A phenylalanine on a loop near the N-terminus is the most distinctive residue of this site on a GntR family transcriptional regulator from Eubacteriales. In the starting antibody Fv, side chains from both the heavy and light chains gather around its ring. Every structure and outcome here comes from computation, and nothing has been measured.

The target sequence is: MFSIDFRNPKPIYEQLSDSIEKLAIKGILKPDEQLPSVRQLAMELSINPNTIQRAYTALESKGITYSVKGRGSFICPNCKDAINNRLENIKNEIQKLVYEARDIGATDDLISSWIK

The starting design is: VH: EVQLQESGPSLVKPSQTLSLTCSVTGDSITSRLYSWIRKFPGNKLEYMGYILSSGRADYHPSLKSRISITRDTSKNQHYLQLSSVTTEDTATYYCANGPGFYWGEGTLVTVSA VL: DIVLTQSPATLSVTPGDSVSLSCRASQSVYDNIHWYQQKSHESPRLLIKYTNQLFSGIPSRFSGSGSGTDFTLSINSVETEDFGMYFCQQLDYLPFTFGGGTKLEIK

This is the structural model for those sequences.
Amino acid sequence: MFSIDFRNPKPIYEQLSDSIEKLAIKGILKPDEQLPSVRQLAMELSINPNTIQRAYTALESKGITYSVKGRGSFICPNCKDAINNRLENIKNEIQKLVYEARDIGATDDLISSWIK
Amino acid sequence: EVQLQESGPSLVKPSQTLSLTCSVTGDSITSRLYSWIRKFPGNKLEYMGYILSSGRADYHPSLKSRISITRDTSKNQHYLQLSSVTTEDTATYYCANGPGFYWGEGTLVTVSA
Amino acid sequence: DIVLTQSPATLSVTPGDSVSLSCRASQSVYDNIHWYQQKSHESPRLLIKYTNQLFSGIPSRFSGSGSGTDFTLSINSVETEDFGMYFCQQLDYLPFTFGGGTKLEIK
């Protein structure tokens, strides 16, 4: 579930936040589900508690989790909205790149062949 | 207090499999990450790999084709297997609680014909 | 892999001197540095975890500082039992790489 990987070039806090986000997107972590405490997860993974806190802070800033004082961190009921906003931004960037490709002479057939 | 002890052969022939056991007292091997680390002649330390509290292991990419870390939770032991050894695998092998909170005594393994 | 460069390679001092050992990371590791001591014929012993946290049972003459890429282990008033090898380890990226070590020896 929460895994770290030798070949992943990202720092451990990003690997953790990406893993939790992916589980939330897939519905494996459900709305309002409580994440392990920073202290417990740091102990289980033998990782710096500051690293776990950094991962949880990143998730909250992305709108994937919310905090309840004295209770911990929870999966946002509206994390689908945050995900949809990220997808819309990705769509816009793809469209920008397609426009640039057309400007330098790429045909629509060529561009479409890149998405197979 | 957490104590770790490595055991296994001190001499292994090239092309054979090196097998070591780490016996742990004072902590459950399922409570946190446990590591294997080796020290080459010349004082170079290499982090070989880990086994997580879940039982999932992962390894340094340079060793991945020939290393295995496993455990037996009923004996509170974890194991290192390194296949197809060469003289370049001669080192002192350590097991450790976490990435290095407490270390075993270490065992020198010499790979020689 | 993250490269940790320790300097100096060898440090010759008299008991009672205060010393600083350097560890530089090839990229930021935040506060994720451990410091170990290894005396002849002994296993490594953790001195400082996560940059500046003194490990249980370690004398207070040892301290750590730094952040990001530059880290320091300080020994205030070196004692005769302190001579040996000192290694840093980063814990922000896998694999958890070690530095090449600094030998602290008696002058």
């Amino acid at each position: 579930m929460f895994s770290i990987d030798f070949r992943n070039p990202k720092p451990i806090y990003e690997q953790l936040s990406d893993s939790i986000e992916k589980l939330a997107i897939k519905g494996i972590l459900k709305p309002d589900e409580q994440l392990p405490s920073v202290r417990q997860l740091a102990m289980e993974l033998s990782i710096n508690p500051n690293t776990i806190q950094r991962a949880y802070t990143a998730l909250e800033s992305k709108g994937i989790t919310y905090s309840v004082k004295g209770r911990g961190s929870f999966i946002c009921p509206n994390c689908k909205d945050a995900i949809n906003n990220r997808l819309e931004n990705i769509k816009n960037e793809i469209q920008k790149l397609v426009y640039e490709a057309r400007d330098i002479g790429a045909t629509d057939d060529l561009i479409s062949s890149w998405i197979k | 207090e957490v104590q770790l002890q490595e055991s296994g052969p001190s001499l292994v022939k090239p092309s054979q499999t090196l097998s070591l056991t780490c016996s742990v007292t004072g902590d459950s091997i399922t409570s946190r990450l446990y590591s294997w680390i080796r020290k080459f002649p010349g004082n170079k330390l290499e982090y070989m790999g880990y086994i997580l509290s879940s039982g999932r292991a992962d390894y340094h990419p340079s060793l991945k084709s020939r290393i295995s870390i496993t455990r037996d939770t009923s004996k509170n032991q974890h194991y290192l297997q390194l296949s197809s050894v060469t003289t370049e695998d001669t080192a002192t092998y350590y097991c450790a609680n976490g990435p290095g909170f407490y270390w075993g005594e270490g065992t020198l393994v010499t790979v020689s014909a | 892999d993250i490269v940790l460069t320790q300097s100096p390679a060898t440090l010759s001092v008299t008991p009672g001197d205060s010393v600083s050992l350097s560890c530089r990371a090839s990229q930021s590791v935040y506060d994720n540095i451990h410091w170990y001591q290894q005396k002849s014929h002994e296993s490594p012993r953790l001195l400082i975890k996560y940059t500046n946290q003194l490990f249980s049972g370690i004398p207070s003459r040892f301290s750590g500082s730094g952040s990001g890429t530059d880290f320091t282990l300080s020994i205030n008033s070196v004692e005769t039992e302190d001579f040996g090898m000192y290694f840093c380890q980063q814990l922000d990226y896998l694999p958890f790489t070690f530095g090449g070590g600094t030998k602290l020896e008696i002058k």

That phenylalanine is target F6. The site also takes in target residues 10 to 13 and a loop and helical stretch from 43 to 54. Numbering runs sequentially along each chain rather than by an antibody scheme, and binder residues are labelled heavy or light. Each round tests a mutation against the working design, the best one so far.

## Round 1: heavy 58

Is heavy D58→E a favourable change for binding the target? No, it is predicted to be unfavourable, and the starting design stays. In CDR-H2, the aspartate lies against target F6 and hydrogen-bonds to its backbone, despite the like charge of target D5 nearby. With glutamate, the antibody has no reliable modelled placement. The charge is unchanged, so the extra methylene may carry the carboxylate past its backbone partner.

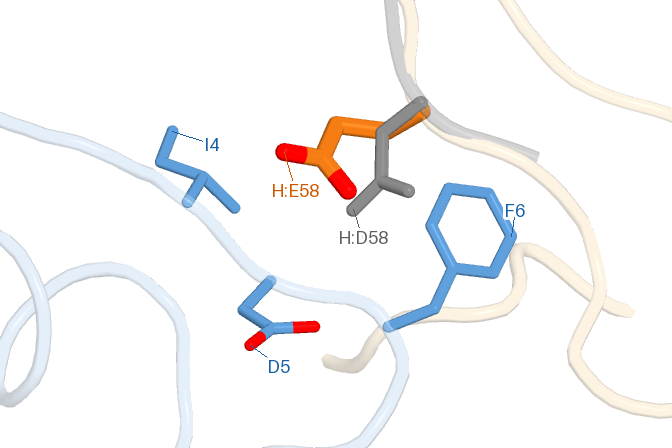
Heavy D58→E beside target I4, D5 and F6, with the old side chain in gray, the new one in orange and target residues in blue. The close-ups each come from a single predicted structure, whose polar contacts are dashed; some don't hold up in repeat predictions, and the text doesn't count them.

## Round 2: heavy 59

Does heavy Y59→F give the target a stronger partner than the working design? No, the prediction is an equivalent one, and tyrosine stays. Either ring at this CDR-H2 position only grazes target F6, so the hydroxyl seems to contribute little.

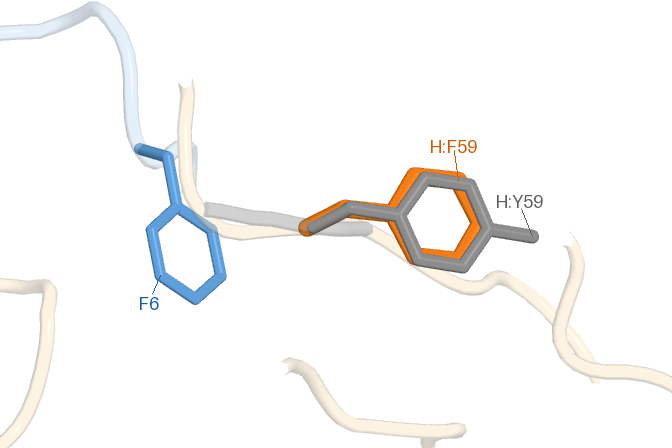
Heavy Y59→F with target F6.

## Round 3: light 50

What is the likely effect of light Y50→S? No real change in binding is predicted, and the mutation is not kept. The CDR-L2 tyrosine rests on target N48 and hydrogen-bonds to its backbone. Serine gives up the packing but still hydrogen-bonds to that residue. Elsewhere, heavy L33 gains a backbone hydrogen bond with target E44, and heavy P99 and F101 settle against target S46, which may offset the missing ring.

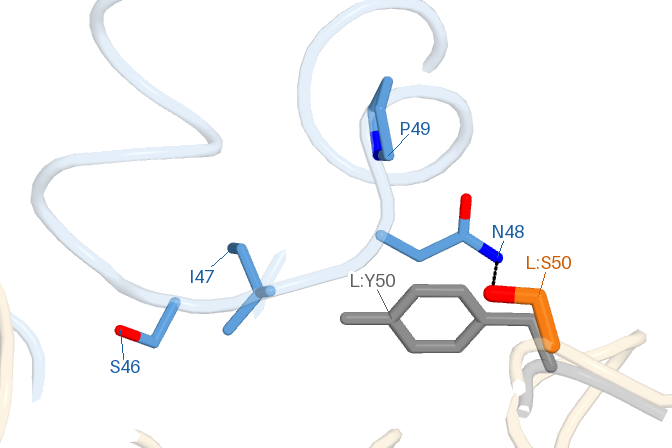
Light Y50→S with target S46, I47, N48 and P49.

## Round 4: light 92

Would light D92→E compromise the binder's hold on the target? That is unlikely: the hold is predicted to tighten, and this becomes the working design. The CDR-L3 residue keeps its backbone-to-backbone hydrogen bond with target I12, and the longer side chain now lies against target P11. Heavy R56 also gains a salt bridge to target D5. Extra reach with the same charge plausibly helps, though the distant change may contribute too.

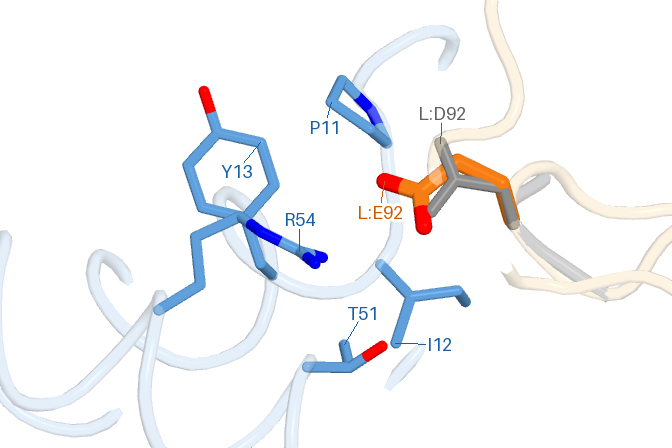
Light D92→E with target P11, I12, Y13, T51 and R54.

## Round 5: heavy 58

Does heavy D58→V enhance affinity, reduce it or leave it alone? It is predicted to reduce it, so aspartate remains. Valine still touches target F6 but cannot hydrogen-bond to its backbone. Heavy Y50 loses its hydrogen bond and packing with target I4, and heavy R56 loses its salt bridge, while heavy L33 gains packing against target S46. Relieving the like charge near target D5 apparently does not repay these losses.

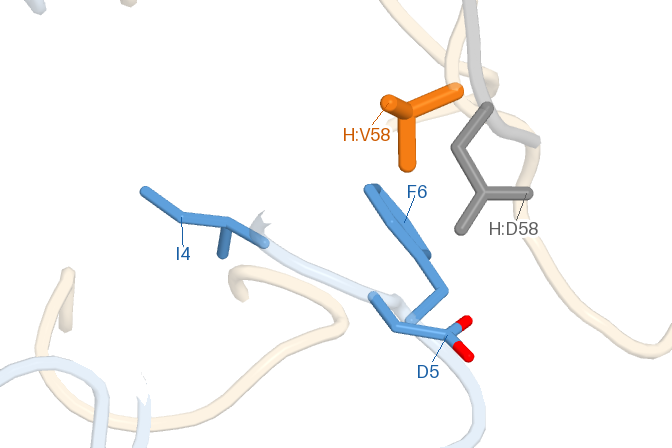
Heavy D58→V with target I4, D5 and F6.

## Round 6: light 31

Is light D31→L favourable for binding? No, the prediction is unfavourable, and it is dropped. This CDR-L1 aspartate hydrogen-bonds to target N48 and N50 and forms a salt bridge with target R54. Leucine, similar in shape but nonpolar, makes no lasting contact. Light Y30 also leaves target Y13, light N32 loses its bond to target T51, and the heavy R56 salt bridge disappears. This polar patch appears to need a polar partner.

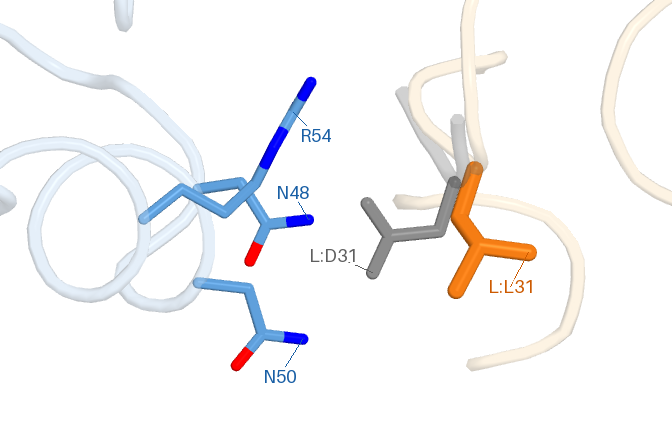
Light D31→L with target N48, N50 and R54.

## Round 7: heavy 56

Does heavy R56→Y make a stronger partner for the target? No, the two are computed to be about equal, and arginine is retained. From CDR-H2, arginine hydrogen-bonds to the backbone of target I4 and pairs with the charge of target D5. Tyrosine trades these for packing against target S3. The even exchange suggests that the salt bridge is dispensable.

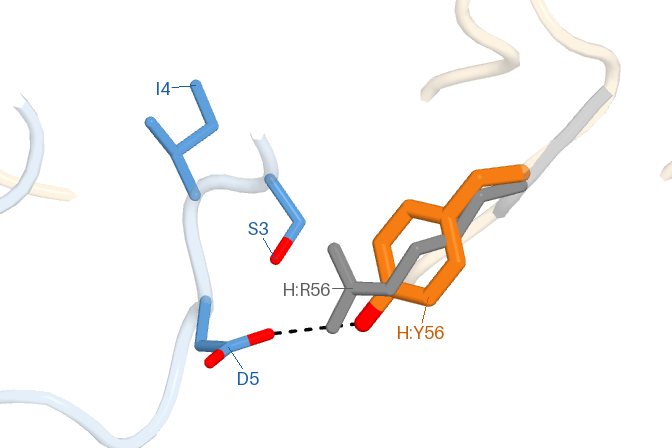
Heavy R56→Y with target S3, I4 and D5.

## Round 8: light 32

What does light N32→Y probably do? It brings a large predicted loss in binding and is discarded. The CDR-L1 asparagine sits against target N48 and hydrogen-bonds to both it and target T51. With tyrosine, the complex cannot be modelled with confidence. A bulky ring probably cannot fit where the small amide does or reproduce its bonds.

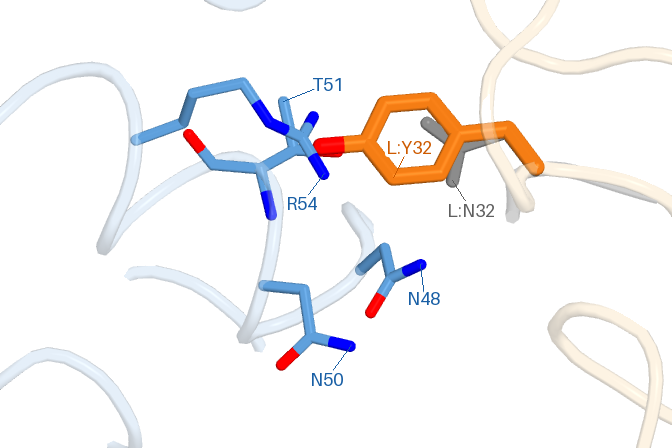
Light N32→Y, laid onto the earlier design's pose, with target N48, N50, T51 and R54.

## Round 9: light 92

Is light E92→V likely to weaken the hold on the target? Yes, severely according to the prediction, so glutamate stays. Glutamate supplies packing against target P11 and a backbone bond to target I12, whereas the valine variant finds no dependable binding position. Valine could in principle make the same backbone bond. Since both aspartate and glutamate support it, the trouble may be the lost acidic group or branching close to the main chain.

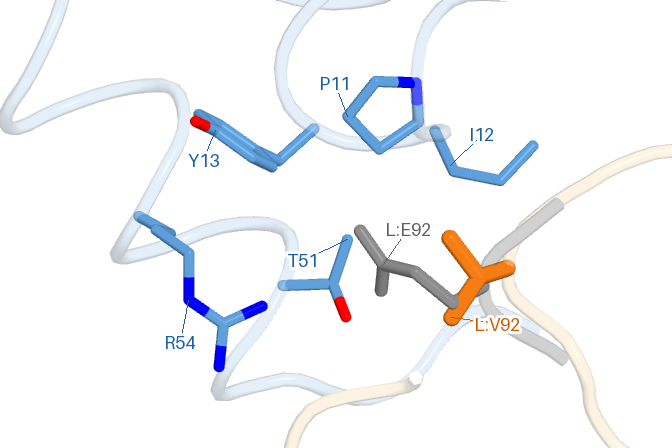
Light E92→V, laid onto the earlier design's pose, with target P11, I12, Y13, T51 and R54.

## Round 10: heavy 33

Is heavy L33→V affinity-enhancing, affinity-reducing or neutral? It is predicted to be enhancing, and it joins the working design. Leucine in CDR-H1 engages target S46 through a backbone hydrogen bond, while valine nestles against target L45 and S46. The shorter side chain may fit this part of the target more snugly. The gain comes even though heavy R56 loses its salt bridge to target D5.

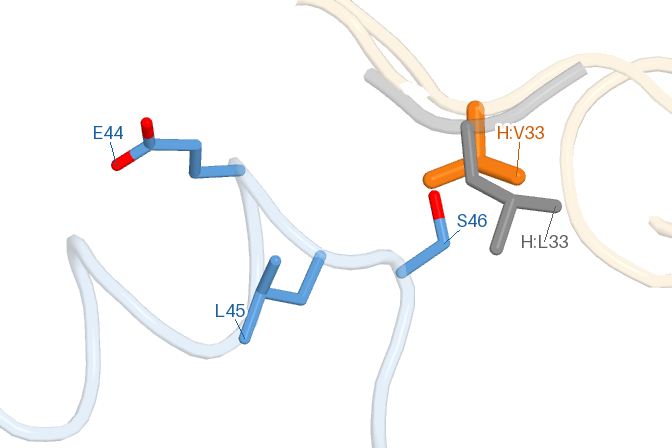
Heavy L33→V with target E44, L45 and S46.

## Round 11: heavy 58

Does heavy D58→W favour binding? No, it is predicted to be harmful and is set aside. Aspartate here touches target D5 and F6 and bonds to the F6 backbone, but tryptophan keeps no stable contact. Heavy Y47 also comes off target F6, and heavy Y50 and R56 lose their hydrogen bonds to the backbone of target I4. The indole probably crowds the loop as well as removing the carboxylate.

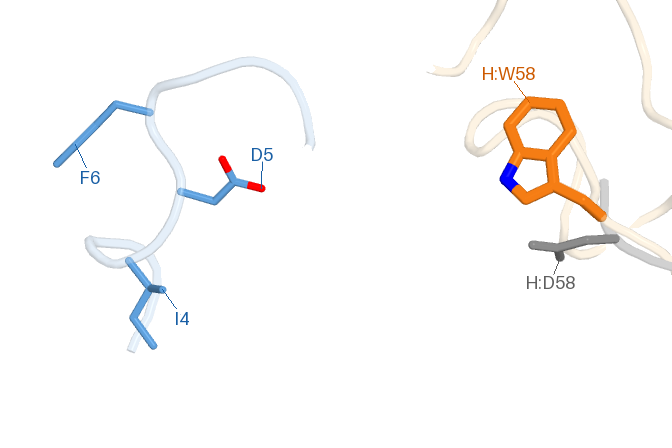
Heavy D58→W with target I4, D5 and F6.

## Round 12: heavy 50

Does heavy Y50→W offer the target a stronger partner? Yes, it is predicted to, and the working design takes it up. The CDR-H2 tyrosine touches target F6 and hydrogen-bonds to the backbone of target I4. Tryptophan gives up that bond but covers both I4 and F6, and light L94 gains contact with target I12. Broader packing against these hydrophobic residues seems to be worth more than the hydroxyl's bond.

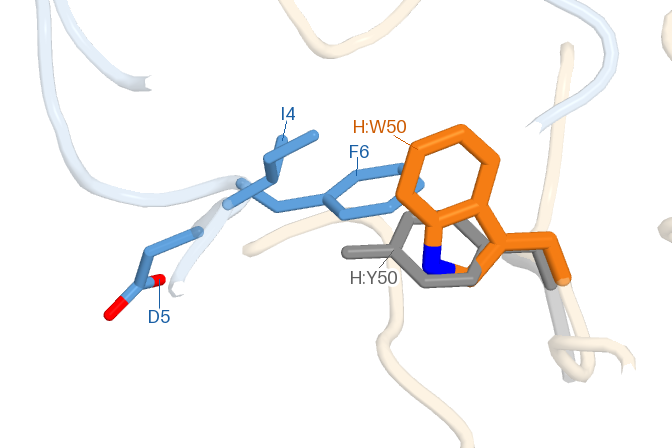
Heavy Y50→W with target I4, D5 and F6.

## Round 13: heavy 58

What should be expected of heavy D58→A? A loss in predicted binding, so aspartate stays again. Alanine keeps contact with target F6 and removes the like charge near target D5, but it loses the hydrogen bond to the F6 backbone. No other contacts change, and alanine is too small to crowd anything. Together with the glutamate, valine and tryptophan results, this points to the value of a carboxylate at aspartate's reach.

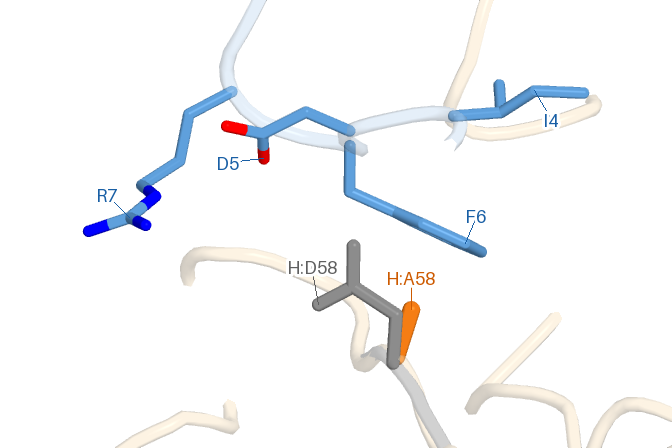
Heavy D58→A with target I4, D5, F6 and R7.

## Round 14: heavy 32

Would heavy R32→M loosen the binder's grip? Probably not: the modelled grip stays about the same, and the working design is unchanged. Arginine and methionine alike only brush target M43, E44 and S46. Although E44 is acidic, the arginine forms no salt bridge with it, which may be why this CDR-H1 charge is expendable.

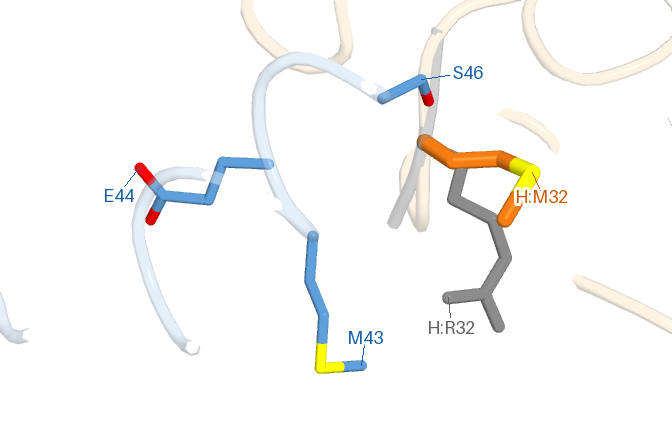
Heavy R32→M with target M43, E44 and S46.

## Round 15: heavy 98

Does heavy G98→Y raise affinity, lower it or neither? It lowers predicted affinity sharply and is not carried forward. The CDR-H3 glycine hardly meets target S46. Tyrosine presses against it, and new packing appears between light D31 and target N50 and between light L94 and target D5. However, heavy V33 loses its packing with target L45 and S46, and heavy D58 loses its bond to the F6 backbone. The ring seems to shift the interface at the expense of more useful contacts.

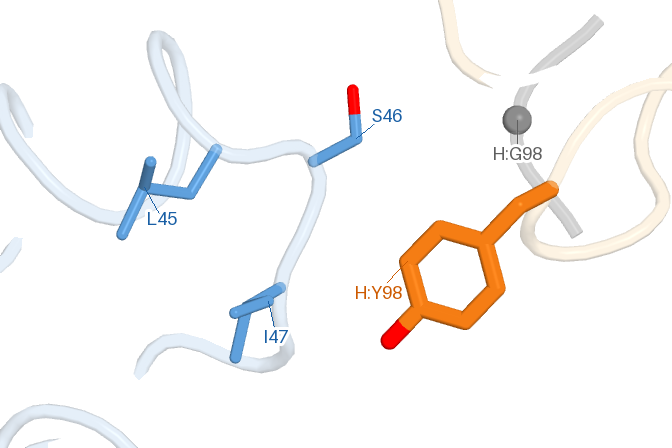
Heavy G98→Y with target L45, S46 and I47.

## Round 16: heavy 99

Is heavy P99→V a helpful change for binding? No, it is predicted to be unfavourable, and proline stays. Both residues have only marginal contact with target S46, so the contacts do not explain the result. Proline may help hold the short CDR-H3 in shape.

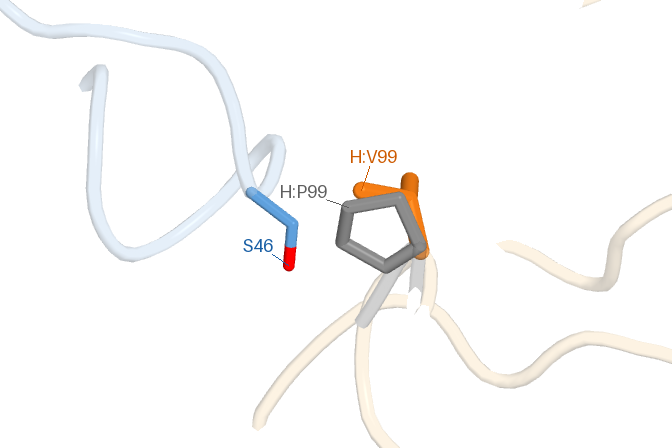
Heavy P99→V with target S46.

## The resulting design

The best design overall carries light D92→E + heavy L33→V + heavy Y50→W. It is predicted to bind far better than the starting design, with a confidently modelled interface.

Its sequence is: VH: EVQLQESGPSLVKPSQTLSLTCSVTGDSITSRVYSWIRKFPGNKLEYMGWILSSGRADYHPSLKSRISITRDTSKNQHYLQLSSVTTEDTATYYCANGPGFYWGEGTLVTVSA VL: DIVLTQSPATLSVTPGDSVSLSCRASQSVYDNIHWYQQKSHESPRLLIKYTNQLFSGIPSRFSGSGSGTDFTLSINSVETEDFGMYFCQQLEYLPFTFGGGTKLEIK

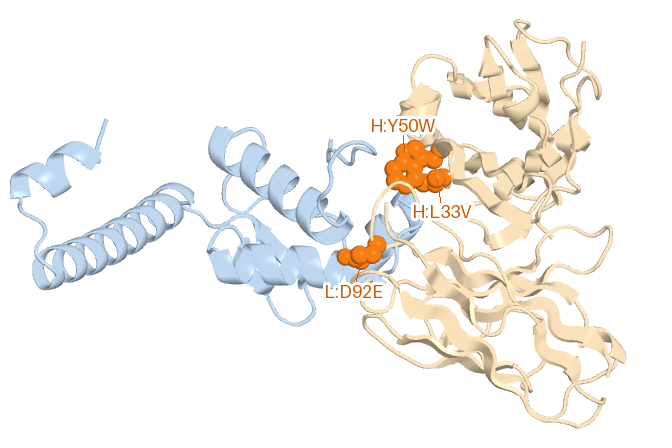
The whole final complex, with the target in pale blue, the binder in pale orange and the side chains that differ from the start as orange spheres.

## What the target wants

Around target I4 and F6, the predictions favor broad nonpolar packing. Tryptophan at heavy 50 covers both, while heavy Y47, heavy P61, light L94 and light P95 surround F6. Heavy 58 is best left as aspartate, bonding to the F6 backbone despite the nearby negative charge.

At target N48, N50, T51 and R54, they favor small polar side chains: aspartate at light 31 and asparagine at light 32. Glutamate at light 92 suits target P11 and keeps the backbone bond to I12, with light Y93, L94 and F96 packing along the same stretch. Beside target L45 and S46, compact valine is preferred at heavy 33, with glycine and proline retained at heavy 98 and 99.

Heavy 32, 56 and 59 and light 50 each tolerate the substitution tried, without predicted gain. The changes to avoid are nonpolar replacements at light 31 or 92, a bulky ring at light 32 or heavy 98, valine at heavy 99, and any of the tested replacements for heavy D58.